The starting design is an 82-residue helical minibinder whose first two helices lie across the β-strands of its target, a KTSC domain-containing protein from Alphaproteobacteria.

Target: MKRDYEITRSNWNGIEIEIRWNRNYLVYDDQTHMAHLEVLSVKPDRAPLPITETGYKSHFTHVSTVEGYDSPEAFVEAWLDHASYAPAWREAQSAKAQLSLF

Starting design: QSEKERLKKRLIELAQAYVDIMKDREESGEPGAFDAKNMVDQIAEYDPKAAAKIAELLAKNGLTPKGLDKVLDEFTAYLKSQ

Structure prediction before any mutation:
């Protein structure tokens, strides 16, 4: 159960990410069901994302949150898109773009 | 009261899950290693005061398997005292 990960790759805004999804990470005796999602930047290695400054995000969630999407990739892309509107992320991306002009 | 106790249970379960995954990734030598910030940040989504407490406990006890066990014990005791 804890080792039943589906591993996929996606490209979000030019960053290649690895997505690890375990829909059955832990099922407690009371039928509580916990799924585990990991998102890792792989190209550039450990590049920051809107959901993580270090390029790695570990997230525990109810399985229905992710499986309401067509795939774990679709969920992650939607999450990154939504988080990318945060002012801190937009300011960091602006500063980075200006530096590349020089 | 019942909602408060449900929150405590959820926070304990979340902290336990993070500690378990950190130990598992360390034991297996898997890349994509642990980040203590992930645990603190997700707890903060529920309870910023609890997140400050577990961050304090992580700094005090360290990230070794034994240190993480003490973090869980002390965090659980903290929540039960609230």
């Amino acid at each position: 159960m804890k080792r039943d990960y589906e591993i996929t790759r996606s490209n979000w805004n030019g960053i290649e990410i690895e997505i690890r999804w375990n829909r059955n990470y832990l099922v407690y005796d009371d039928q509580t069901h916990m799924a585990h999602l990991e998102v890792l930047s792989v190209k550039p290695d450990r590049a920051p994302l809107p959901i993580t400054e270090t390029g790695y995000k570990s997230h525990f969630t109810h399985v229905s949150t992710v499986e309401g999407y067509d795939s774990p990739e679709a969920f992650v892309e939607a999450w990154l898109d939504h988080a990318s509107y945060a002012p801190a992320w937009r300011e960091a991306q602006s500063a980075k773009a200006q530096l590349s002009l020089f | 009261q019942s909602e408060k106790e449900r929150l405590k249970k959820r926070l304990i379960e979340l902290a336990q899950a993070y500690v378990d995954i950190m130990k598992d990734r360390e034991e297996s030598g898997e890349p994509g290693a642990f980040d203590a910030k992930n645990m603190v940040d997700q707890i903060a989504e529920y309870d910023p005061k609890a997140a400050a407490k577990i961050a304090e406990l992580l700094a005090k006890n360290g990230l070794t398997p034994k240190g993480l066990d003490k973090v869980l014990d002390e965090f659980t005791a903290y929540l039960k005292s609230q």

All structures and binding outcomes here are computed predictions, not measurements.

From helix 1, binder L14, A17, Y18 and I21 gather around target F60. Binder I21 also touches target Y25 and H36, while binder D20 and R25 form salt bridges with target K2 and E38, respectively. From helix 2, binder N38 and Q42 hydrogen-bond to the target backbone at S58 and F60. Each step is compared with the parent, the best design so far.

## Step 1: Y18, D24, N38

The binder replacements Y18->N, D24->Y and N38->Y are predicted to be very harmful. In the parent, binder Y18 and N38 both hydrogen-bond to the backbone of target S58, and D24 only grazes the target. Shrinking one partner and enlarging the other may undo that arrangement, though the variant cannot be placed reliably.

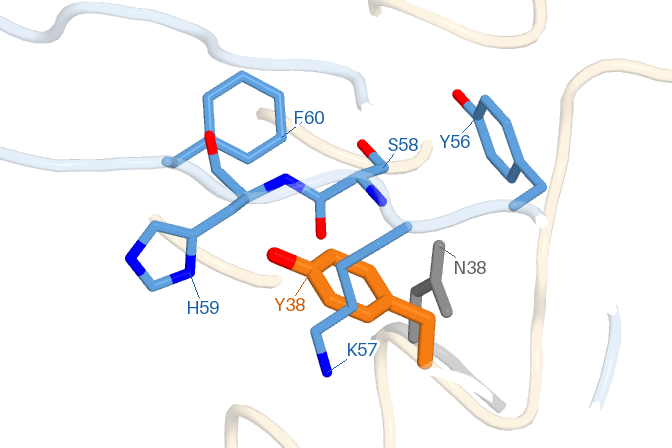
Binder N38->Y on the parent's pose, with the old side chain gray, the new one orange and target Y56 to F60 blue. The close-ups each come from a single predicted structure, whose polar contacts are dashed; the text follows the consensus of the predictions, so the two can differ.

## Step 2: Y18, N38, Q42

With Y18->H, N38->K and Q42->T, the design is far less likely to bind, by the model. Its position is uncertain, but all three replacements alter residues that hydrogen-bond to the target's S58 to F60 strand. The lysine would also bring positive charge beside target K57.

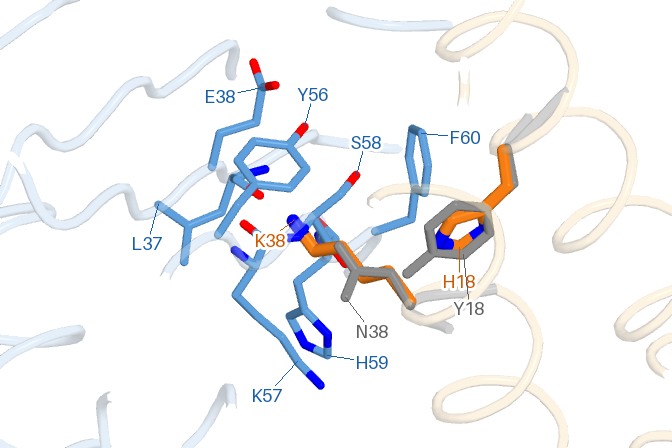
Binder N38->K and Y18->H on the parent's pose, near target K57, S58 and F60.

## Step 3: L14, D20, R25

The modelled interface deteriorates sharply with L14->M, D20->A and R25->K. Alanine cannot keep the salt bridge to target K2, and the other replacements may disturb contacts with target F60 and E38. No dependable complex emerges to distinguish these possibilities.

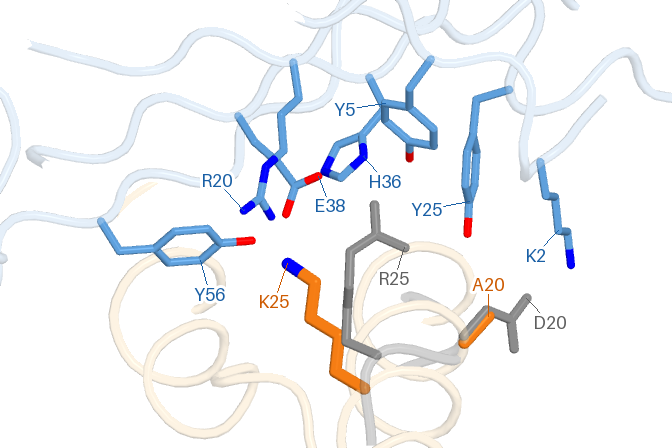
Binder R25->K and D20->A on the parent's pose, with target K2, R20 and E38.

## Step 4: I21, P31, N38

Together, I21->Q, P31->D and N38->E make binding much less likely, by the model. Binder I21 nestles among the rings of target Y25, H36 and F60, a setting that probably suits a polar amide poorly. Glutamate may also overreach the target's S58 backbone, although the new contacts are unresolved.

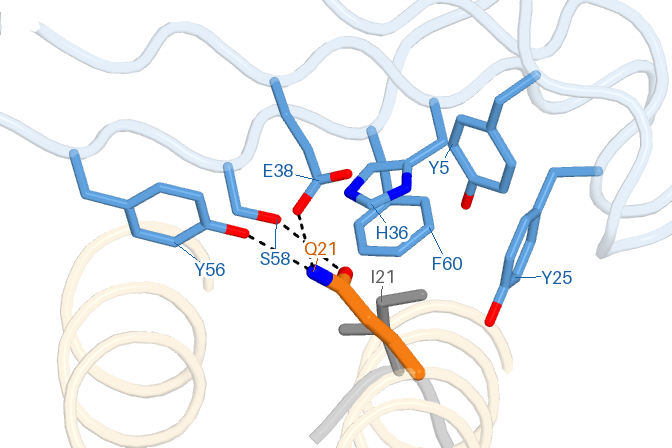
Binder I21->Q among target Y25, H36 and F60.

## Step 5: E13, R25, N38

The set E13->F, R25->Y and N38->M is predicted to do severe harm. No clear binding mode remains. Tyrosine lacks the charge that pairs with target E38, and methionine cannot reproduce asparagine's hydrogen bond to target S58, so lost polar contacts are a plausible cause.

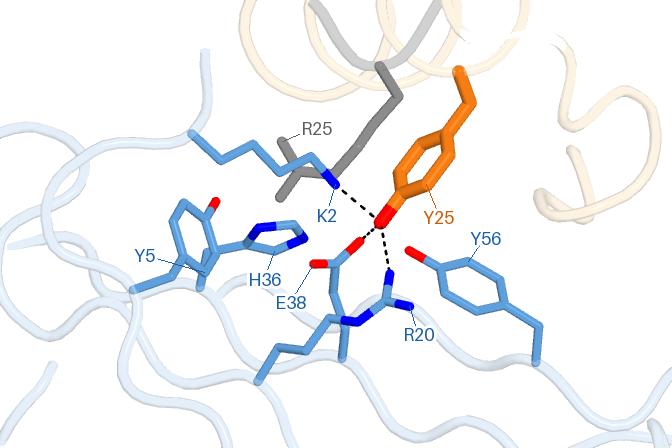
Binder R25->Y near target Y5, R20 and E38.

## Step 6: A17, G32, Q42

After A17->M, G32->W and Q42->S, the modelled interface deteriorates badly, leaving the binder's placement unsettled. Binder A17 sits against target F60, where methionine may not fit. Serine may be too short for glutamine's hydrogen bonds to target H59 and F60, and tryptophan could strain the binder's loop.

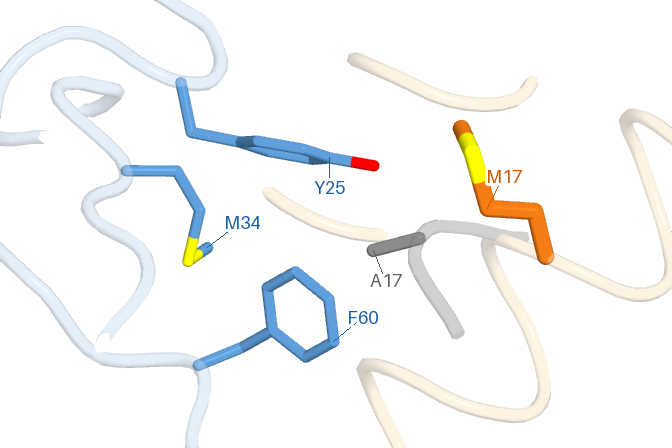
Binder A17->M beside target Y25, M34 and F60.

## Step 7: A17, N38, Q42

A design carrying A17->M, N38->Y and Q42->F is far less likely to bind, by the model. Both helix 2 amides that bond to the target backbone become bulky rings. Crowding and lost hydrogen bonds seem likely, but there is no trustworthy structure to confirm either.

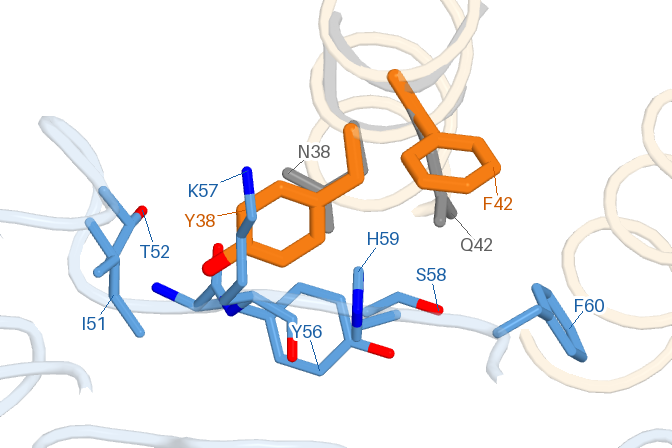
Binder Q42->F and N38->Y on the parent's pose, along target Y56 to F60.

## Step 8: D24, G32, Q42

Combining D24->W, G32->E and Q42->Y is predicted to be strongly harmful. Binder W24 hardly reaches the target, but binder E32 gains a salt bridge to target R46, and binder Y42 lies against target M34, F60, T61 and H62. The binder shifts, losing its hydrogen bonds from positions 18 and 42 to the S58 to F60 strand, which may outweigh the gains.

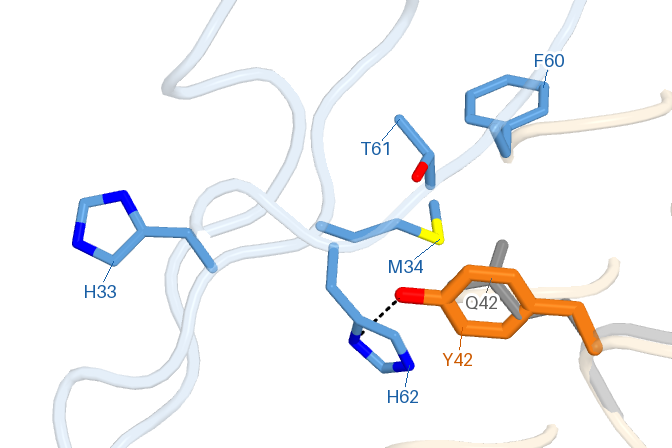
Binder Q42->Y near target M34, F60 and H62, with the parent laid onto the new pose.

## Step 9: D20, K37, Q42

The modelled interface deteriorates with D20->H, K37->L and Q42->M. The salt bridge to target K2 disappears, binder L37 finds no lasting partner, and binder M42 trades hydrogen bonds for packing against target M34, T61 and H62. The binder again shifts, suggesting that polar contacts at position 42 help hold it in register.

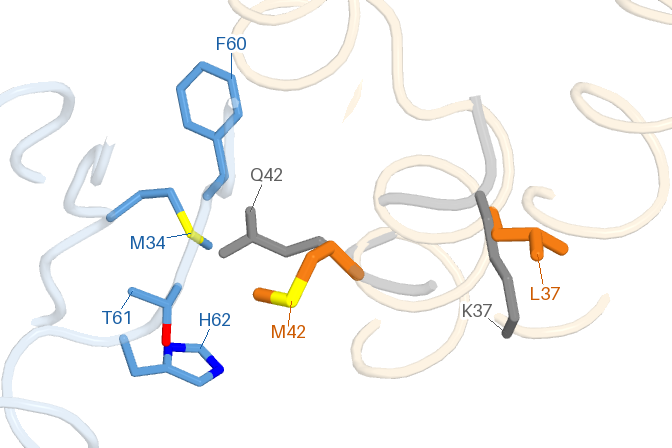
Binder Q42->M and K37->L with target M34, T61 and H62, the parent laid onto the new pose.

## Step 10: K9, D24, N38

K9->M, D24->A and N38->D leave the design much less likely to bind, by the model. Binder D38 keeps the backbone bond to target S58 and adds a salt bridge to K57, while the other two positions lose only glancing contacts. Elsewhere, binder I21 leaves target F60, and binder Q42 loses its bond to target H59. These changes do not clearly explain so large a setback.

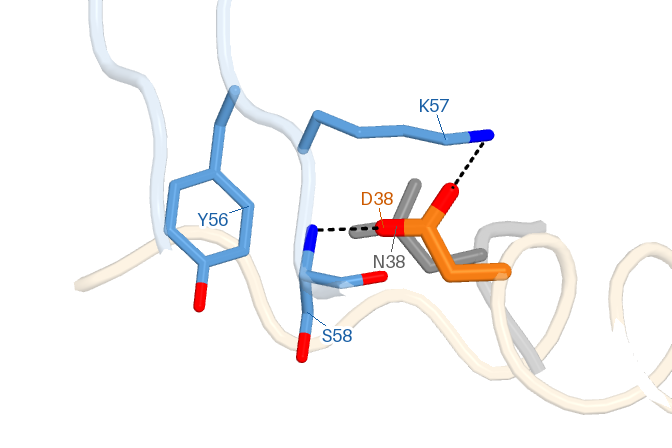
Binder N38->D beside target Y56, K57 and S58.

## Step 11: A33, N38, E56

A33->L, N38->D and E56->K are predicted to be helpful, and all pass into the new parent. Binder L33 reaches from the loop to the ring of target Y56, which alanine does not steadily touch. Binder D38 again pairs with target K57, and binder K56 has no stable target contact. Since step 10 shares the aspartate, the difference probably lies in its companions, perhaps the leucine.

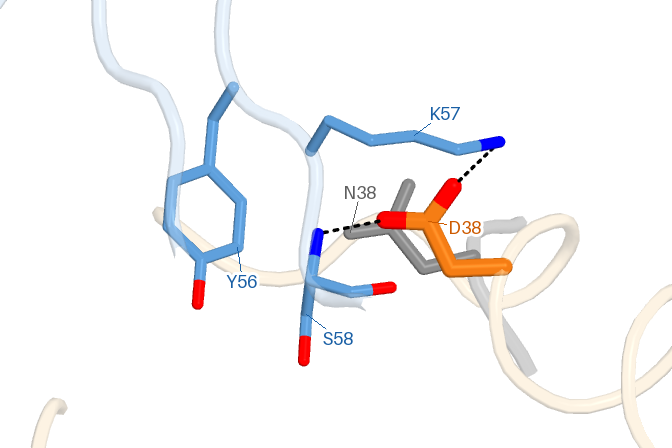
Binder N38->D with target Y56, K57 and S58.

## Step 12: E13, F34, D38

With E13->D, F34->H and D38->E, the modelled interface deteriorates greatly and the binder has no reliable placement. Glutamate keeps aspartate's charge, but may be too long to engage target K57 and the S58 backbone together. Shortening binder E13 could also weaken packing against target Y28.

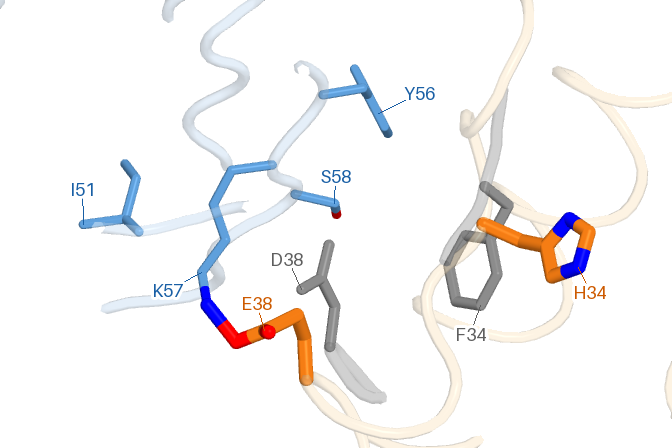
Binder D38->E and F34->H near target Y56, K57 and S58.

## Step 13: E13, P31, Q42

E13->A, P31->A and Q42->D make the design more likely to bind, by the model, and are carried forward. Binder D42 retains the backbone bond to target F60 while packing against and hydrogen-bonding to H59, a reasonable partner for a carboxylate. Binder A13 still touches target Y28, so that contact appears not to need a charge. Binder position 31 remains without a steady partner.

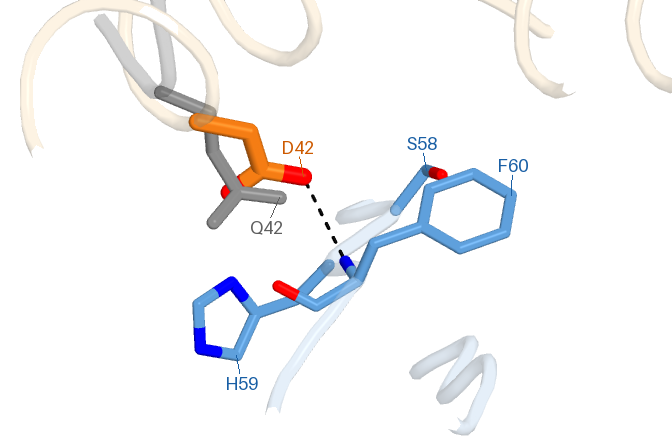
Binder Q42->D beside target S58, H59 and F60.

## Step 14: L14, A17, L33

The replacements L14->I, A17->I and L33->F are predicted to be highly damaging. In the parent, binder L14 and A17 meet target F60, and binder L33 meets target Y56. The variant cannot be positioned with confidence, but all three sites stay hydrophobic, which points to branching or bulk as the problem.

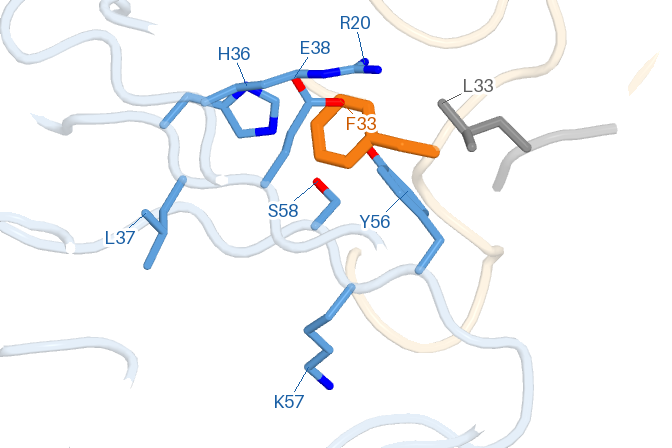
Binder L33->F on the parent's pose, near target H36, E38 and Y56.

## Step 15: Y18, D41, I54

The modelled interface improves with Y18->H, D41->E and I54->V, and this design becomes the parent. Binder H18 stays against target S58 and F60 without tyrosine's hydrogen bonds, binder E41 preserves the salt bridge to target K57, and binder V54 makes no regular target contact. Binder R25 gains a hydrogen bond to target Y5, but the contacts only partly explain the gain. Histidine also appears in step 2, so context evidently matters.

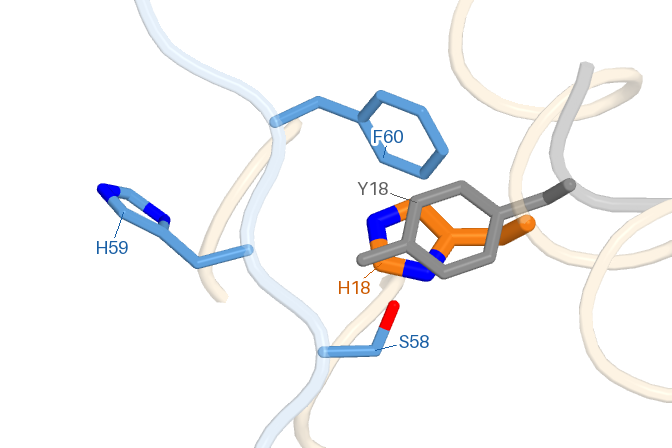
Binder Y18->H beside target S58, H59 and F60.

## Step 16: R10, R25, E30

R10->K, R25->Q and E30->G are predicted to be harmful, so the parent stands. Binder Q25 turns to target Y56, giving up Y5 and E38, and glycine removes the salt bridge to target R20. Binder position 10 loses only faint contacts. The lost charge pairs probably cost more than is gained by relieving repulsion between binder R25 and target R20.

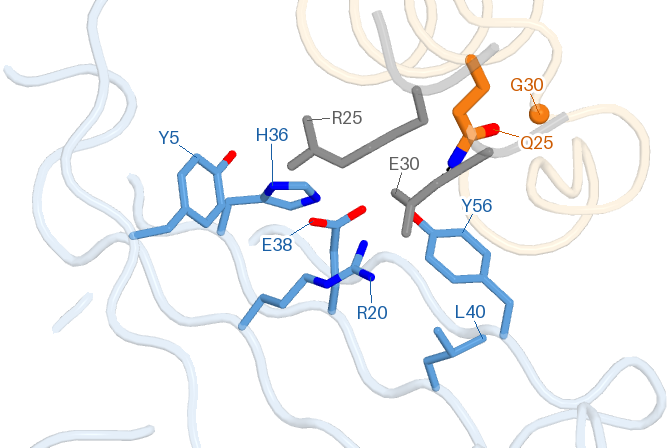
Binder R25->Q and E30->G with target Y5, R20, E38 and Y56.

## What the predictions favor

The best design comes from step 15 and is far more likely to bind than the starting design, by the model. It carries E13->A, Y18->H, P31->A, A33->L, N38->D, D41->E, Q42->D, I54->V and E56->K.

Final design: QSEKERLKKRLIALAQAHVDIMKDREESGEAGLFDAKDMVEDIAEYDPKAAAKVAKLLAKNGLTPKGLDKVLDEFTAYLKSQ

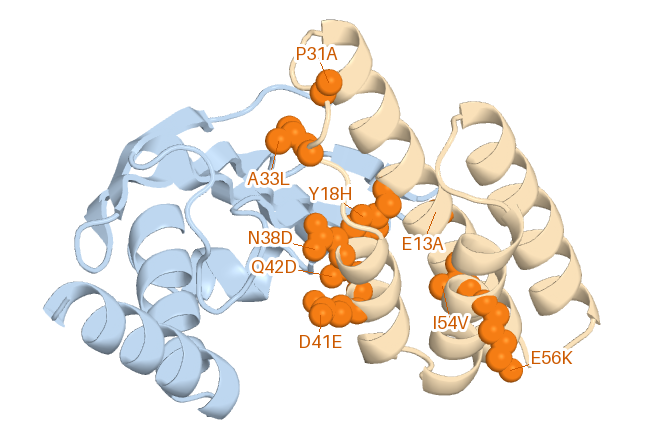
The final complex, with the target pale blue, the binder pale orange and side chains that differ from the start as orange spheres.

Because replacements come in groups, preferences at single positions are inferences. The predictions favor compact packing around target F60 from binder L14, A17, I21 and a ring at position 18, plus binder L33 against target Y56. Along the target's K57 to F60 strand, they favor short acidic side chains at binder positions 38 and 42 that preserve the backbone hydrogen bonds. Around this core, binder R25, E30, K37 and E41 pair with target E38, R20, E53 and K57, respectively.

The predictions disfavor extra bulk at binder position 17, a polar residue at 21, long or aromatic replacements at 38 and 42, and removal of the outer salt bridges.